# Nanobody mutations against a bacterial DNA repair methyltransferase

Target sequence: MLSRKVVEMAAVSEKISVDLASFQSPFGKVLYAYSKVGLSALGFGEEFEELSIPSRFEPSGKVTISEPIDTALTEYFDGSPNSLDRVDLDLAESGFYSKCRVELRRIPFGRTVTYGGLAALAGNPRAYRAAASACSSNPVPLFIPCHRVISSDGSMGGYAFGTALKASLLAFEAKSSGN

Starting nanobody (VHH) sequence: QVQLQESGGGLVQAGGSLRLSCAASGGIISEASMAWFRQAPGKAREFAAGILGIDGSTDYEDSVKGRFTISRDNAKNTMYLQMNSLKPEDTAVYYCAAGFFKLRKALPNERFYVYWGKGTQVTVSS

The predicted pose of the binder on its target:
Amino acid sequence: MLSRKVVEMAAVSEKISVDLASFQSPFGKVLYAYSKVGLSALGFGEEFEELSIPSRFEPSGKVTISEPIDTALTEYFDGSPNSLDRVDLDLAESGFYSKCRVELRRIPFGRTVTYGGLAALAGNPRAYRAAASACSSNPVPLFIPCHRVISSDGSMGGYAFGTALKASLLAFEAKSSGN
Amino acid sequence: QVQLQESGGGLVQAGGSLRLSCAASGGIISEASMAWFRQAPGKAREFAAGILGIDGSTDYEDSVKGRFTISRDNAKNTMYLQMNSLKPEDTAVYYCAAGFFKLRKALPNERFYVYWGKGTQVTVSS
Repeated sequence: MLSRKVVEMAAVSEKISVDLASFQSPFGKVLYAYSKVGLSALGFGEEFEELSIPSRFEPSGKVTISEPIDTALTEYFDGSPNSLDRVDLDLAESGFYSKCRVELRRIPFGRTVTYGGLAALAGNPRAYRAAASACSSNPVPLFIPCHRVISSDGSMGGYAFGTALKASLLAFEAKSSGN
Repeated sequence: QVQLQESGGGLVQAGGSLRLSCAASGGIISEASMAWFRQAPGKAREFAAGILGIDGSTDYEDSVKGRFTISRDNAKNTMYLQMNSLKPEDTAVYYCAAGFFKLRKALPNERFYVYWGKGTQVTVSS
């Protein structure tokens, strides 16, 4: 019979292993982490220490490109509208945030919705503050395109990597889609 | 937010010079990548000259290289285009643009620019 301490240590050490990689985008370096299931975290930054990795994951120590993710990012920054949609994601999912992120992923390249519009699409049109929180807590920007959600007055709202980057992504998408 | 205002356009004889200015407000251009694009009558808008925000490196369209010089004055939050040895084919509306991209090879591509001026007319007569 295993001791309580051995069982507790095994339970604490059961995190999902993720490999790390980077991608050079026109707007700066992209850092990402992925599991065997899919993309787990993504951010703009210079060093892997800047990447916010959800606590259920543990870096493996390997830095290696995911061919599906790298290809999707290459195509996205070449202006291809659907490249990111096919990449599998490894997200902890429940509740209203999961509904928001499903609807976020359906917002077309080059298009925007409001926070209230997102809340309505996710099934609760009055929950615009919760929709905004789903955006701000998004672990995989770009692939869940929270940059496509703006305030009802047309202003940017917030973005984890700054509103200048958000505006740049939106302008890039609009121009690439012929707008 | 950044707003861009061009000035310095006008009528000039072939072989002459003009200096265009692009004054920025609502932001500091020392961190932005900036460029001049131009649109001749009946033609698509094309890249003329650009300056990358992170290192100040420059790029020029081949037909203006050696004649045009892009620069900026961070104290005045203003970008300039010095245009020398002007030719009738340089006649166009000149637009300044700003974006927050970090790759030099993105400079010629309009889709990376967020803010645009309204343009200033340059007319070069023979």

The target is methylated-DNA--[protein]-cysteine S-methyltransferase from an Acidimicrobiaceae bacterium. The site combines a strand-and-loop segment from Gln24 to Gly28, a helix end and loop at Phe77 to Gly79, and a helical face from Ala164 to Ser176. All structures and binding effects here are computed, not measured. Numbering runs sequentially along each chain, without an antibody scheme.

The starting binder engages mainly through CDR3. Its Phe101, Lys102 and Leu103 meet the target's Pro26–Phe27 loop, its Phe100, Arg111 and Val114 lie against the helical face, and its Phe112 bridges the two. Each step mutates the incumbent, the best binder so far.

## 1. Leu52Phe/Val114Ala

The Leu52Phe/Val114Ala variant is predicted to bind the target better than the starting design. Binder position 52, in CDR2, makes no stable target contact with either side chain. In CDR3, Val114 rests on target Ala167 and Ser168, whereas the smaller alanine keeps only Ala167. Binder Lys102 also gains contact with target Gly28. Less bulk may let the loop settle differently, but neither mutation is tested alone. This variant becomes the incumbent.

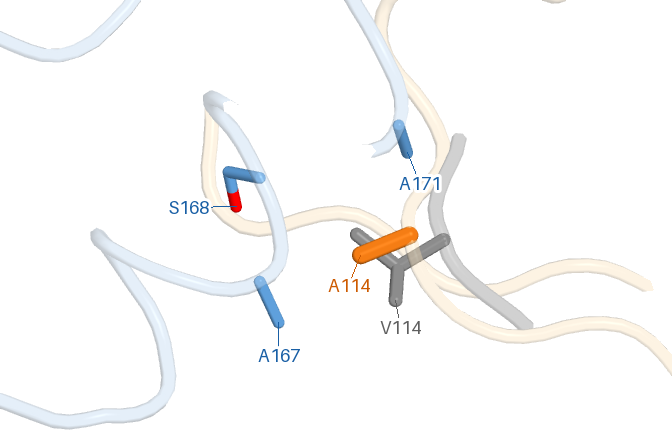
Val114Ala beside target Ala167, Ser168 and Ala171, with the old side chain gray, the new one orange and target residues blue. In every panel, a dashed line is a polar contact in that particular model; the description keeps to bonds found in a majority of the models.

## 2. Ile29Phe/Ala106Val

The computed binding call for Ile29Phe/Ala106Val is a gain over the incumbent. Both mutations add hydrophobic bulk, in CDR1 and CDR3 respectively. Neither position holds a lasting target contact before or after, so the contacts do not explain the gain. Both mutations carry forward.

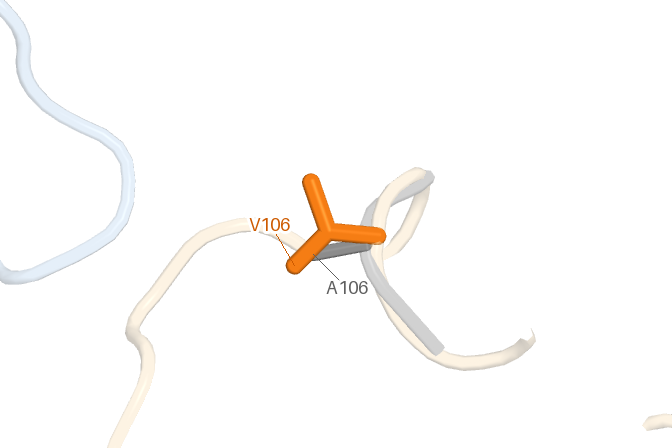
Ala106Val, with no target residue near enough to draw.

## 3. Phe112Ser/Tyr115Phe

Introducing Phe112Ser/Tyr115Phe sharply decreases predicted affinity. In the incumbent, Phe112 nestles against target Pro26, Phe27 and Phe172, while Tyr115, also in CDR3, only grazes target Thr163, Ala164 and Ala167. The variant cannot be placed reliably on the target. Small, polar serine probably leaves the hydrophobic cluster unfilled, though losing the tyrosine hydroxyl may contribute. The incumbent stays.

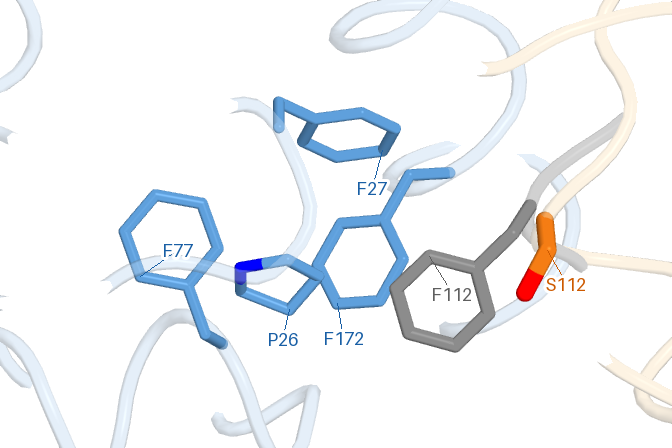
Phe112Ser overlaid on the incumbent's pose, near target Pro26, Phe27, Phe77 and Phe172.

## 4. Phe112Tyr/Tyr113Leu

The Phe112Tyr/Tyr113Leu variant is modelled as binding far worse and is dropped. Binder Tyr112 retains the contacts with target Pro26, Phe27 and Phe172 and adds a hydrogen bond to the target's Phe77 backbone. Next door, binder Leu113 loses tyrosine's light touch on target Ala171 and Lys175. The new bond may not repay the cost of burying a hydroxyl, or the ring at 113 may support the loop.

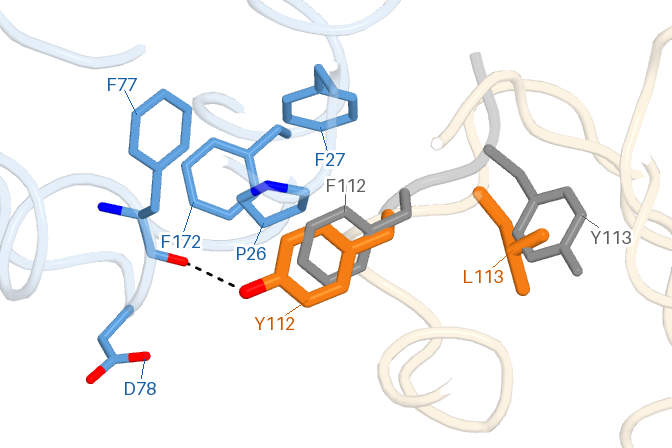
Phe112Tyr/Tyr113Leu with target Pro26, Phe27, Phe77, Asp78 and Phe172.

## 5. Phe112Trp/Ala114Tyr

The binding call for Phe112Trp/Ala114Tyr is a large predicted loss. Both mutations enlarge binder side chains already against the target: Phe112 on the hydrophobic cluster and Ala114 on target Ala167. No dependable bound arrangement emerges. Crowding at either position is a plausible cause, and the incumbent stands.

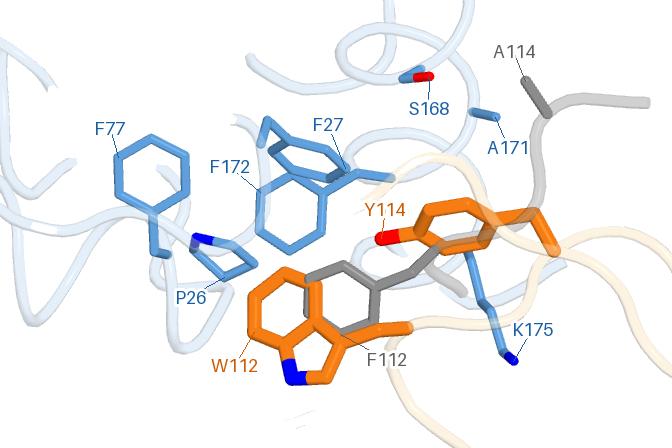
Phe112Trp/Ala114Tyr among target residues including Pro26, Phe27, Ser168, Ala171 and Phe172.

## 6. Phe112Glu/Tyr115Phe

Introducing Phe112Glu/Tyr115Phe greatly lowers expected affinity, and the pair is discarded. The variant's placement is uncertain, but glutamate would bring a charge to nonpolar target Pro26, Phe27 and Phe172, probably a poor substitute for a ring. The peripheral Tyr115Phe mutation also appears in step 3, so its share remains unresolved.

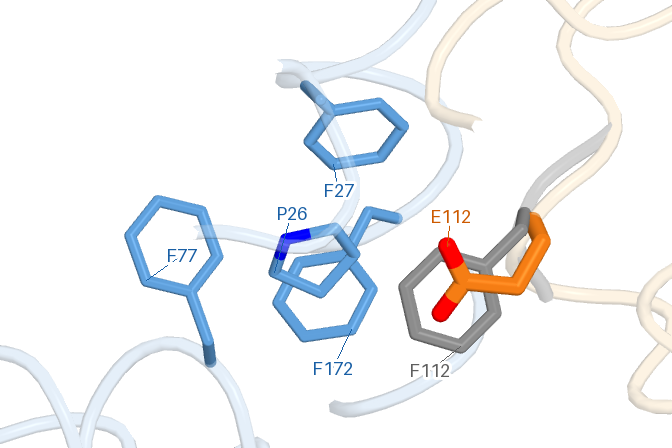
Phe112Glu superimposed on the incumbent's pose, beside target Pro26, Phe27, Phe77 and Phe172.

## 7. Phe100Met/Leu103Ile

For Phe100Met/Leu103Ile, the prediction is much weaker binding. The incumbent's Phe100 covers target Ala164 and its Leu103 leans on target Pro26, while the variant finds no convincing pose. Both replacements remain hydrophobic, which suggests that shape matters: methionine lacks a flat ring, and isoleucine branches closer to the backbone. Neither is kept.

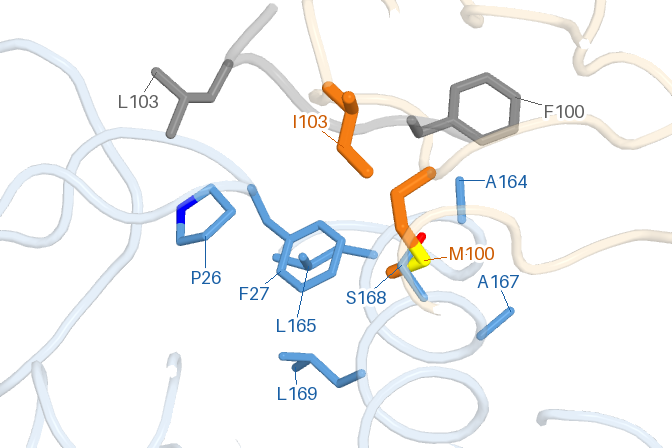
Phe100Met/Leu103Ile laid onto the incumbent's pose, with target residues including Pro26, Phe27, Ala164 and Ser168.

## 8. Phe100Glu/Phe112Gln/Tyr113Asn

The computed call for Phe100Glu/Phe112Gln/Tyr113Asn is a heavy loss of binding. Charged or polar groups replace the binder rings that cover target Ala164, fill the hydrophobic cluster and skim target Ala171 and Lys175. No trustworthy complex results. Lost nonpolar packing is a likely reason, although the mutations cannot be separated. The incumbent remains.

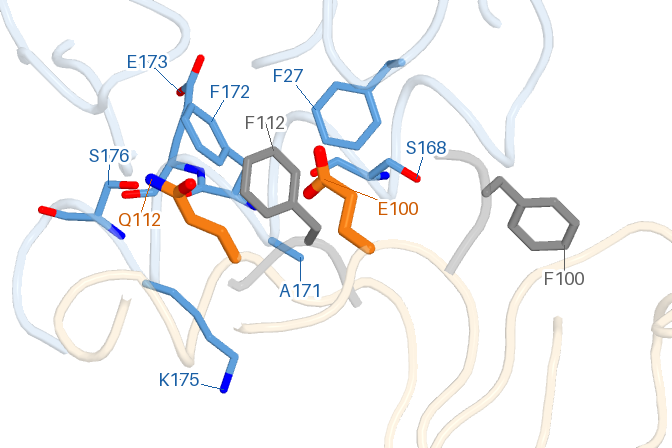
Phe100Glu/Phe112Gln overlaid on the incumbent's pose, near target residues including Phe27, Ser168, Phe172 and Lys175.

## 9. Gly53Ser/Phe101Leu/Asn109Asp

Introducing Gly53Ser/Phe101Leu/Asn109Asp increases predicted affinity. Binder positions 53 in CDR2 and 109 in CDR3 have no persistent target contact in either form. Binder Phe101 sits against target Phe27, whereas leucine merely brushes target Pro26.

Elsewhere, binder Leu103 extends its packing to target Gln24 and Ser25, binder Val106 reaches target Pro26, and binder Ala114 leaves target Ala167. CDR3 appears to fit the strand-and-loop segment more closely, though no single mutation can take the credit. All three enter the incumbent.

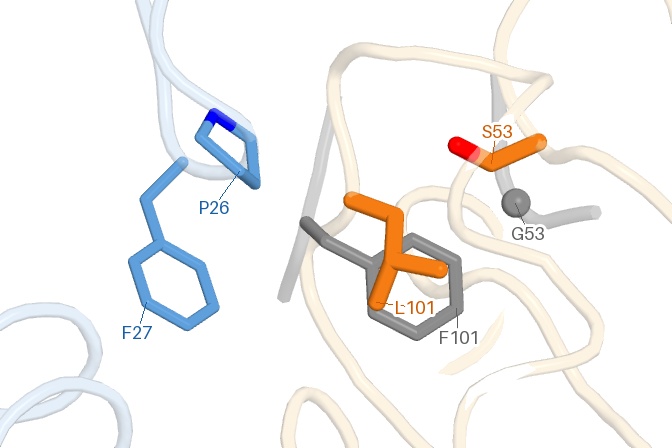
Phe101Leu/Gly53Ser with target Pro26 and Phe27.

## 10. Phe100Ser/Tyr113Ala

The Phe100Ser/Tyr113Ala variant is expected to bind far worse than the new incumbent and is set aside. It removes the binder ring over target Ala164 and the one that skims target Ala171 and Lys175, and its bound position is unresolved. The small replacements probably sacrifice packing, loop support or both.

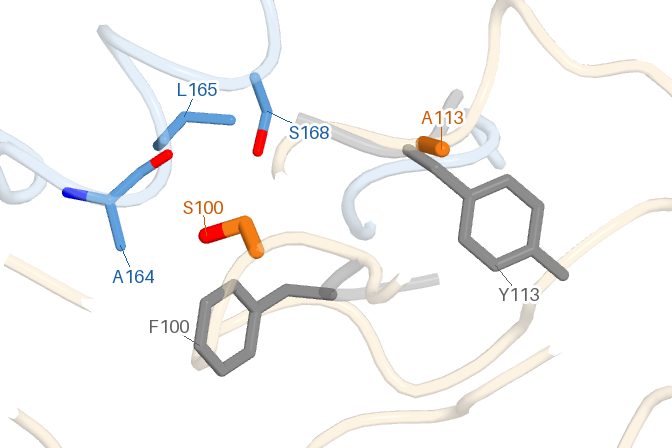
Phe100Ser/Tyr113Ala laid onto the incumbent's pose, beside target Ala164, Leu165 and Ser168.

## 11. Phe100His/Lys102Leu/Glu110Tyr

The predicted binding call for Phe100His/Lys102Leu/Glu110Tyr is a steep loss. Binder His100 still meets target Ala164. Binder Leu102 preserves the backbone-to-backbone hydrogen bond with target Pro26 and the packing against target Phe27 and Gly28. In CDR3, Tyr110 lies against target Lys175, which glutamate hardly reaches, and the framework's Arg45 no longer has that like charge nearby.

These contacts do not explain the loss. Histidine's polarity or removal of a negative charge near target Lys175 might contribute. The incumbent holds.

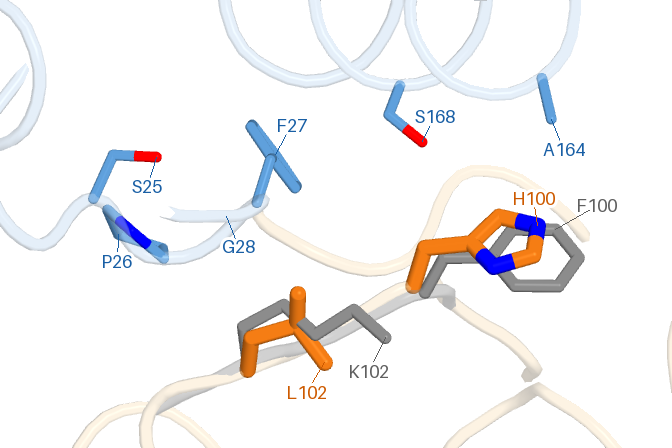
Lys102Leu/Phe100His with target Ser25 to Gly28, Ala164 and Ser168.

## 12. Arg111Met/Tyr115Thr

Introducing Arg111Met/Tyr115Thr strongly reduces computed affinity. The incumbent's Arg111 hydrogen-bonds to target Ser176 and the target's Asp78 backbone while lying along target Phe172, Lys175 and Ser176. Its Tyr115 only grazes target Ala164 and Ala167. The variant has no reliable pose, plausibly because methionine cannot replace arginine's hydrogen bonds, though threonine may also disturb the loop. Neither mutation is retained.

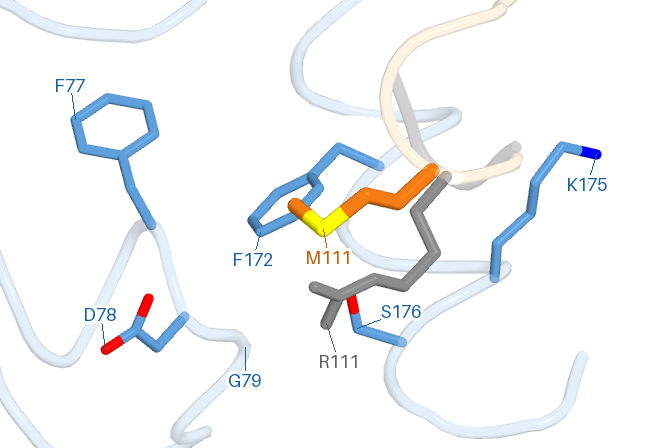
Arg111Met superimposed on the incumbent's pose, with target residues including Asp78, Phe172, Lys175 and Ser176.

## 13. Leu103Tyr/Arg111Leu/Tyr115Phe

With Leu103Tyr/Arg111Leu/Tyr115Phe, modelled binding is far worse, so the incumbent stays. The bound geometry is uncertain. Leucine lacks the polar tip that binder Arg111 offers target Asp78 and Ser176, and tyrosine at 103 may be too bulky against target Gln24 to Pro26. Either could matter, as could the hydroxyl removed at binder position 115.

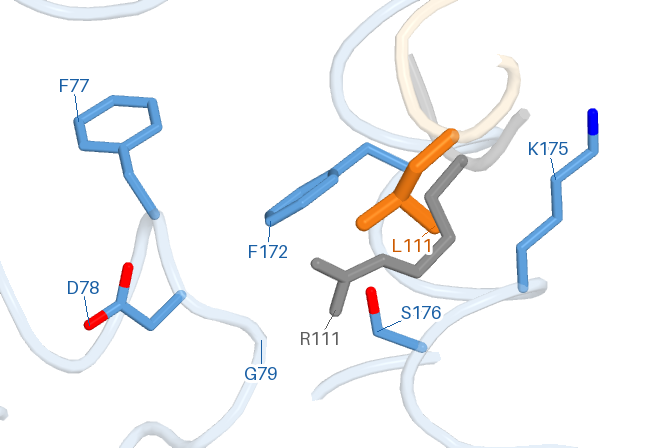
Arg111Leu near target Phe77 to Gly79, Phe172, Lys175 and Ser176.

## 14. Phe100Trp/Phe112Gly

The binding call for Phe100Trp/Phe112Gly is a large computed loss. Glycine removes the binder ring serving target Pro26, Phe27 and Phe172 and may loosen CDR3, while tryptophan adds bulk over target Ala164. Either change could account for the lack of a credible pose. The pair is dropped.

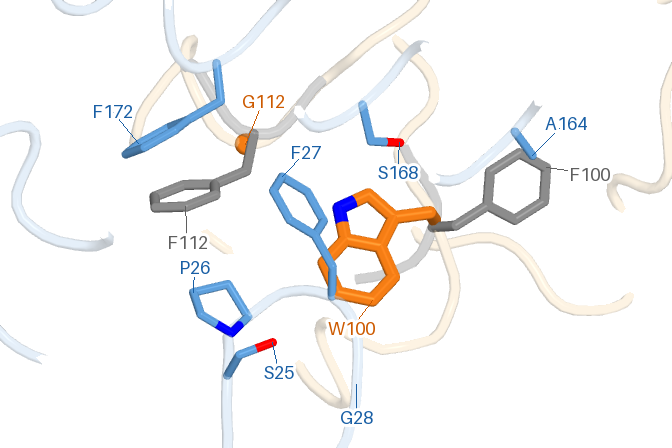
Phe100Trp/Phe112Gly overlaid on the incumbent's pose, among target residues including Pro26, Phe27, Ala164 and Phe172.

## 15. Phe100Asn/Leu101Phe

Introducing Phe100Asn/Leu101Phe greatly decreases predicted affinity and leaves no well-defined complex. Binder Leu101, lightly touching target Pro26, reverts to the phenylalanine that earlier incumbents accommodate. Suspicion therefore falls more on the polar asparagine replacing the ring over target Ala164, although the reversion is not tested alone in this background. The incumbent is unchanged.

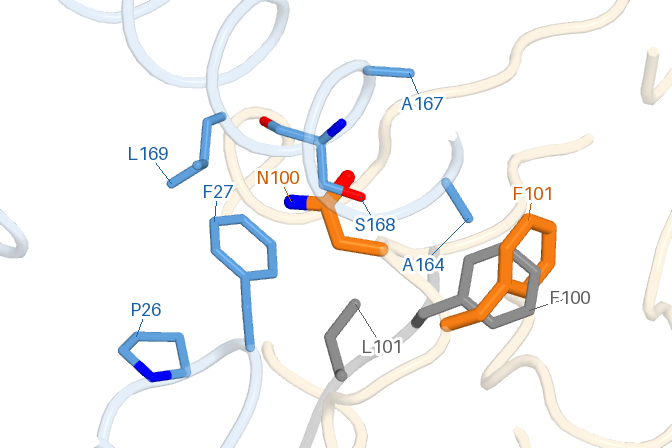
Phe100Asn/Leu101Phe laid onto the incumbent's pose, with target residues including Pro26, Phe27, Ala164 and Ser168.

## The final design and what the target favors

The best design comes from step 9 and carries Ile29Phe/Leu52Phe/Gly53Ser/Phe101Leu/Ala106Val/Asn109Asp/Val114Ala. It is predicted to bind far better than the start, with a confidently modelled interface.

Final sequence: QVQLQESGGGLVQAGGSLRLSCAASGGIFSEASMAWFRQAPGKAREFAAGIFSIDGSTDYEDSVKGRFTISRDNAKNTMYLQMNSLKPEDTAVYYCAAGFLKLRKVLPDERFYAYWGKGTQVTVSS

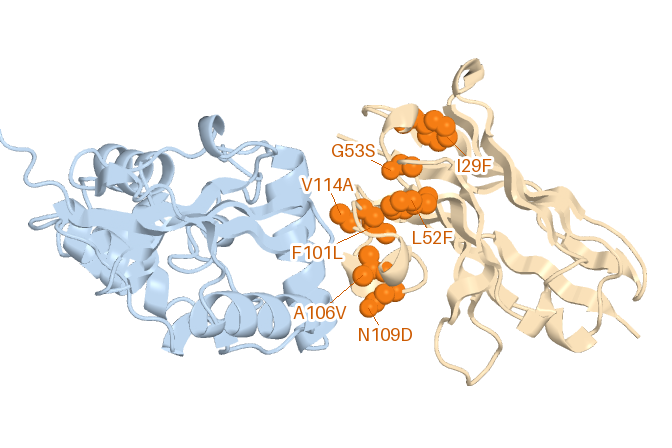
The whole final complex, with the target pale blue, the binder pale orange and side chains that differ from the start as orange spheres.

The predictions favor preserving the binder's CDR3 anchors: phenylalanine at 112 against target Pro26, Phe27 and Phe172, phenylalanine at 100 over target Ala164, and arginine at 111 for hydrogen bonds to target Asp78 and Ser176. Every variant altering one of these fares far worse, although each also carries other mutations.

Around them, the favored binder pairs its backbone at 102 with target Pro26 and covers the strand-and-loop segment with aliphatic Leu103 and Val106. Its framework Trp116 rests on target Lys175, where the like charge of binder Arg45 remains close.

Predicted gains come from combinations of changes outside the anchors, including smaller side chains at 101 and 114. The predictions argue against shrinking, enlarging or adding polarity to the anchor rings, and against swapping the arginine for a purely hydrophobic residue.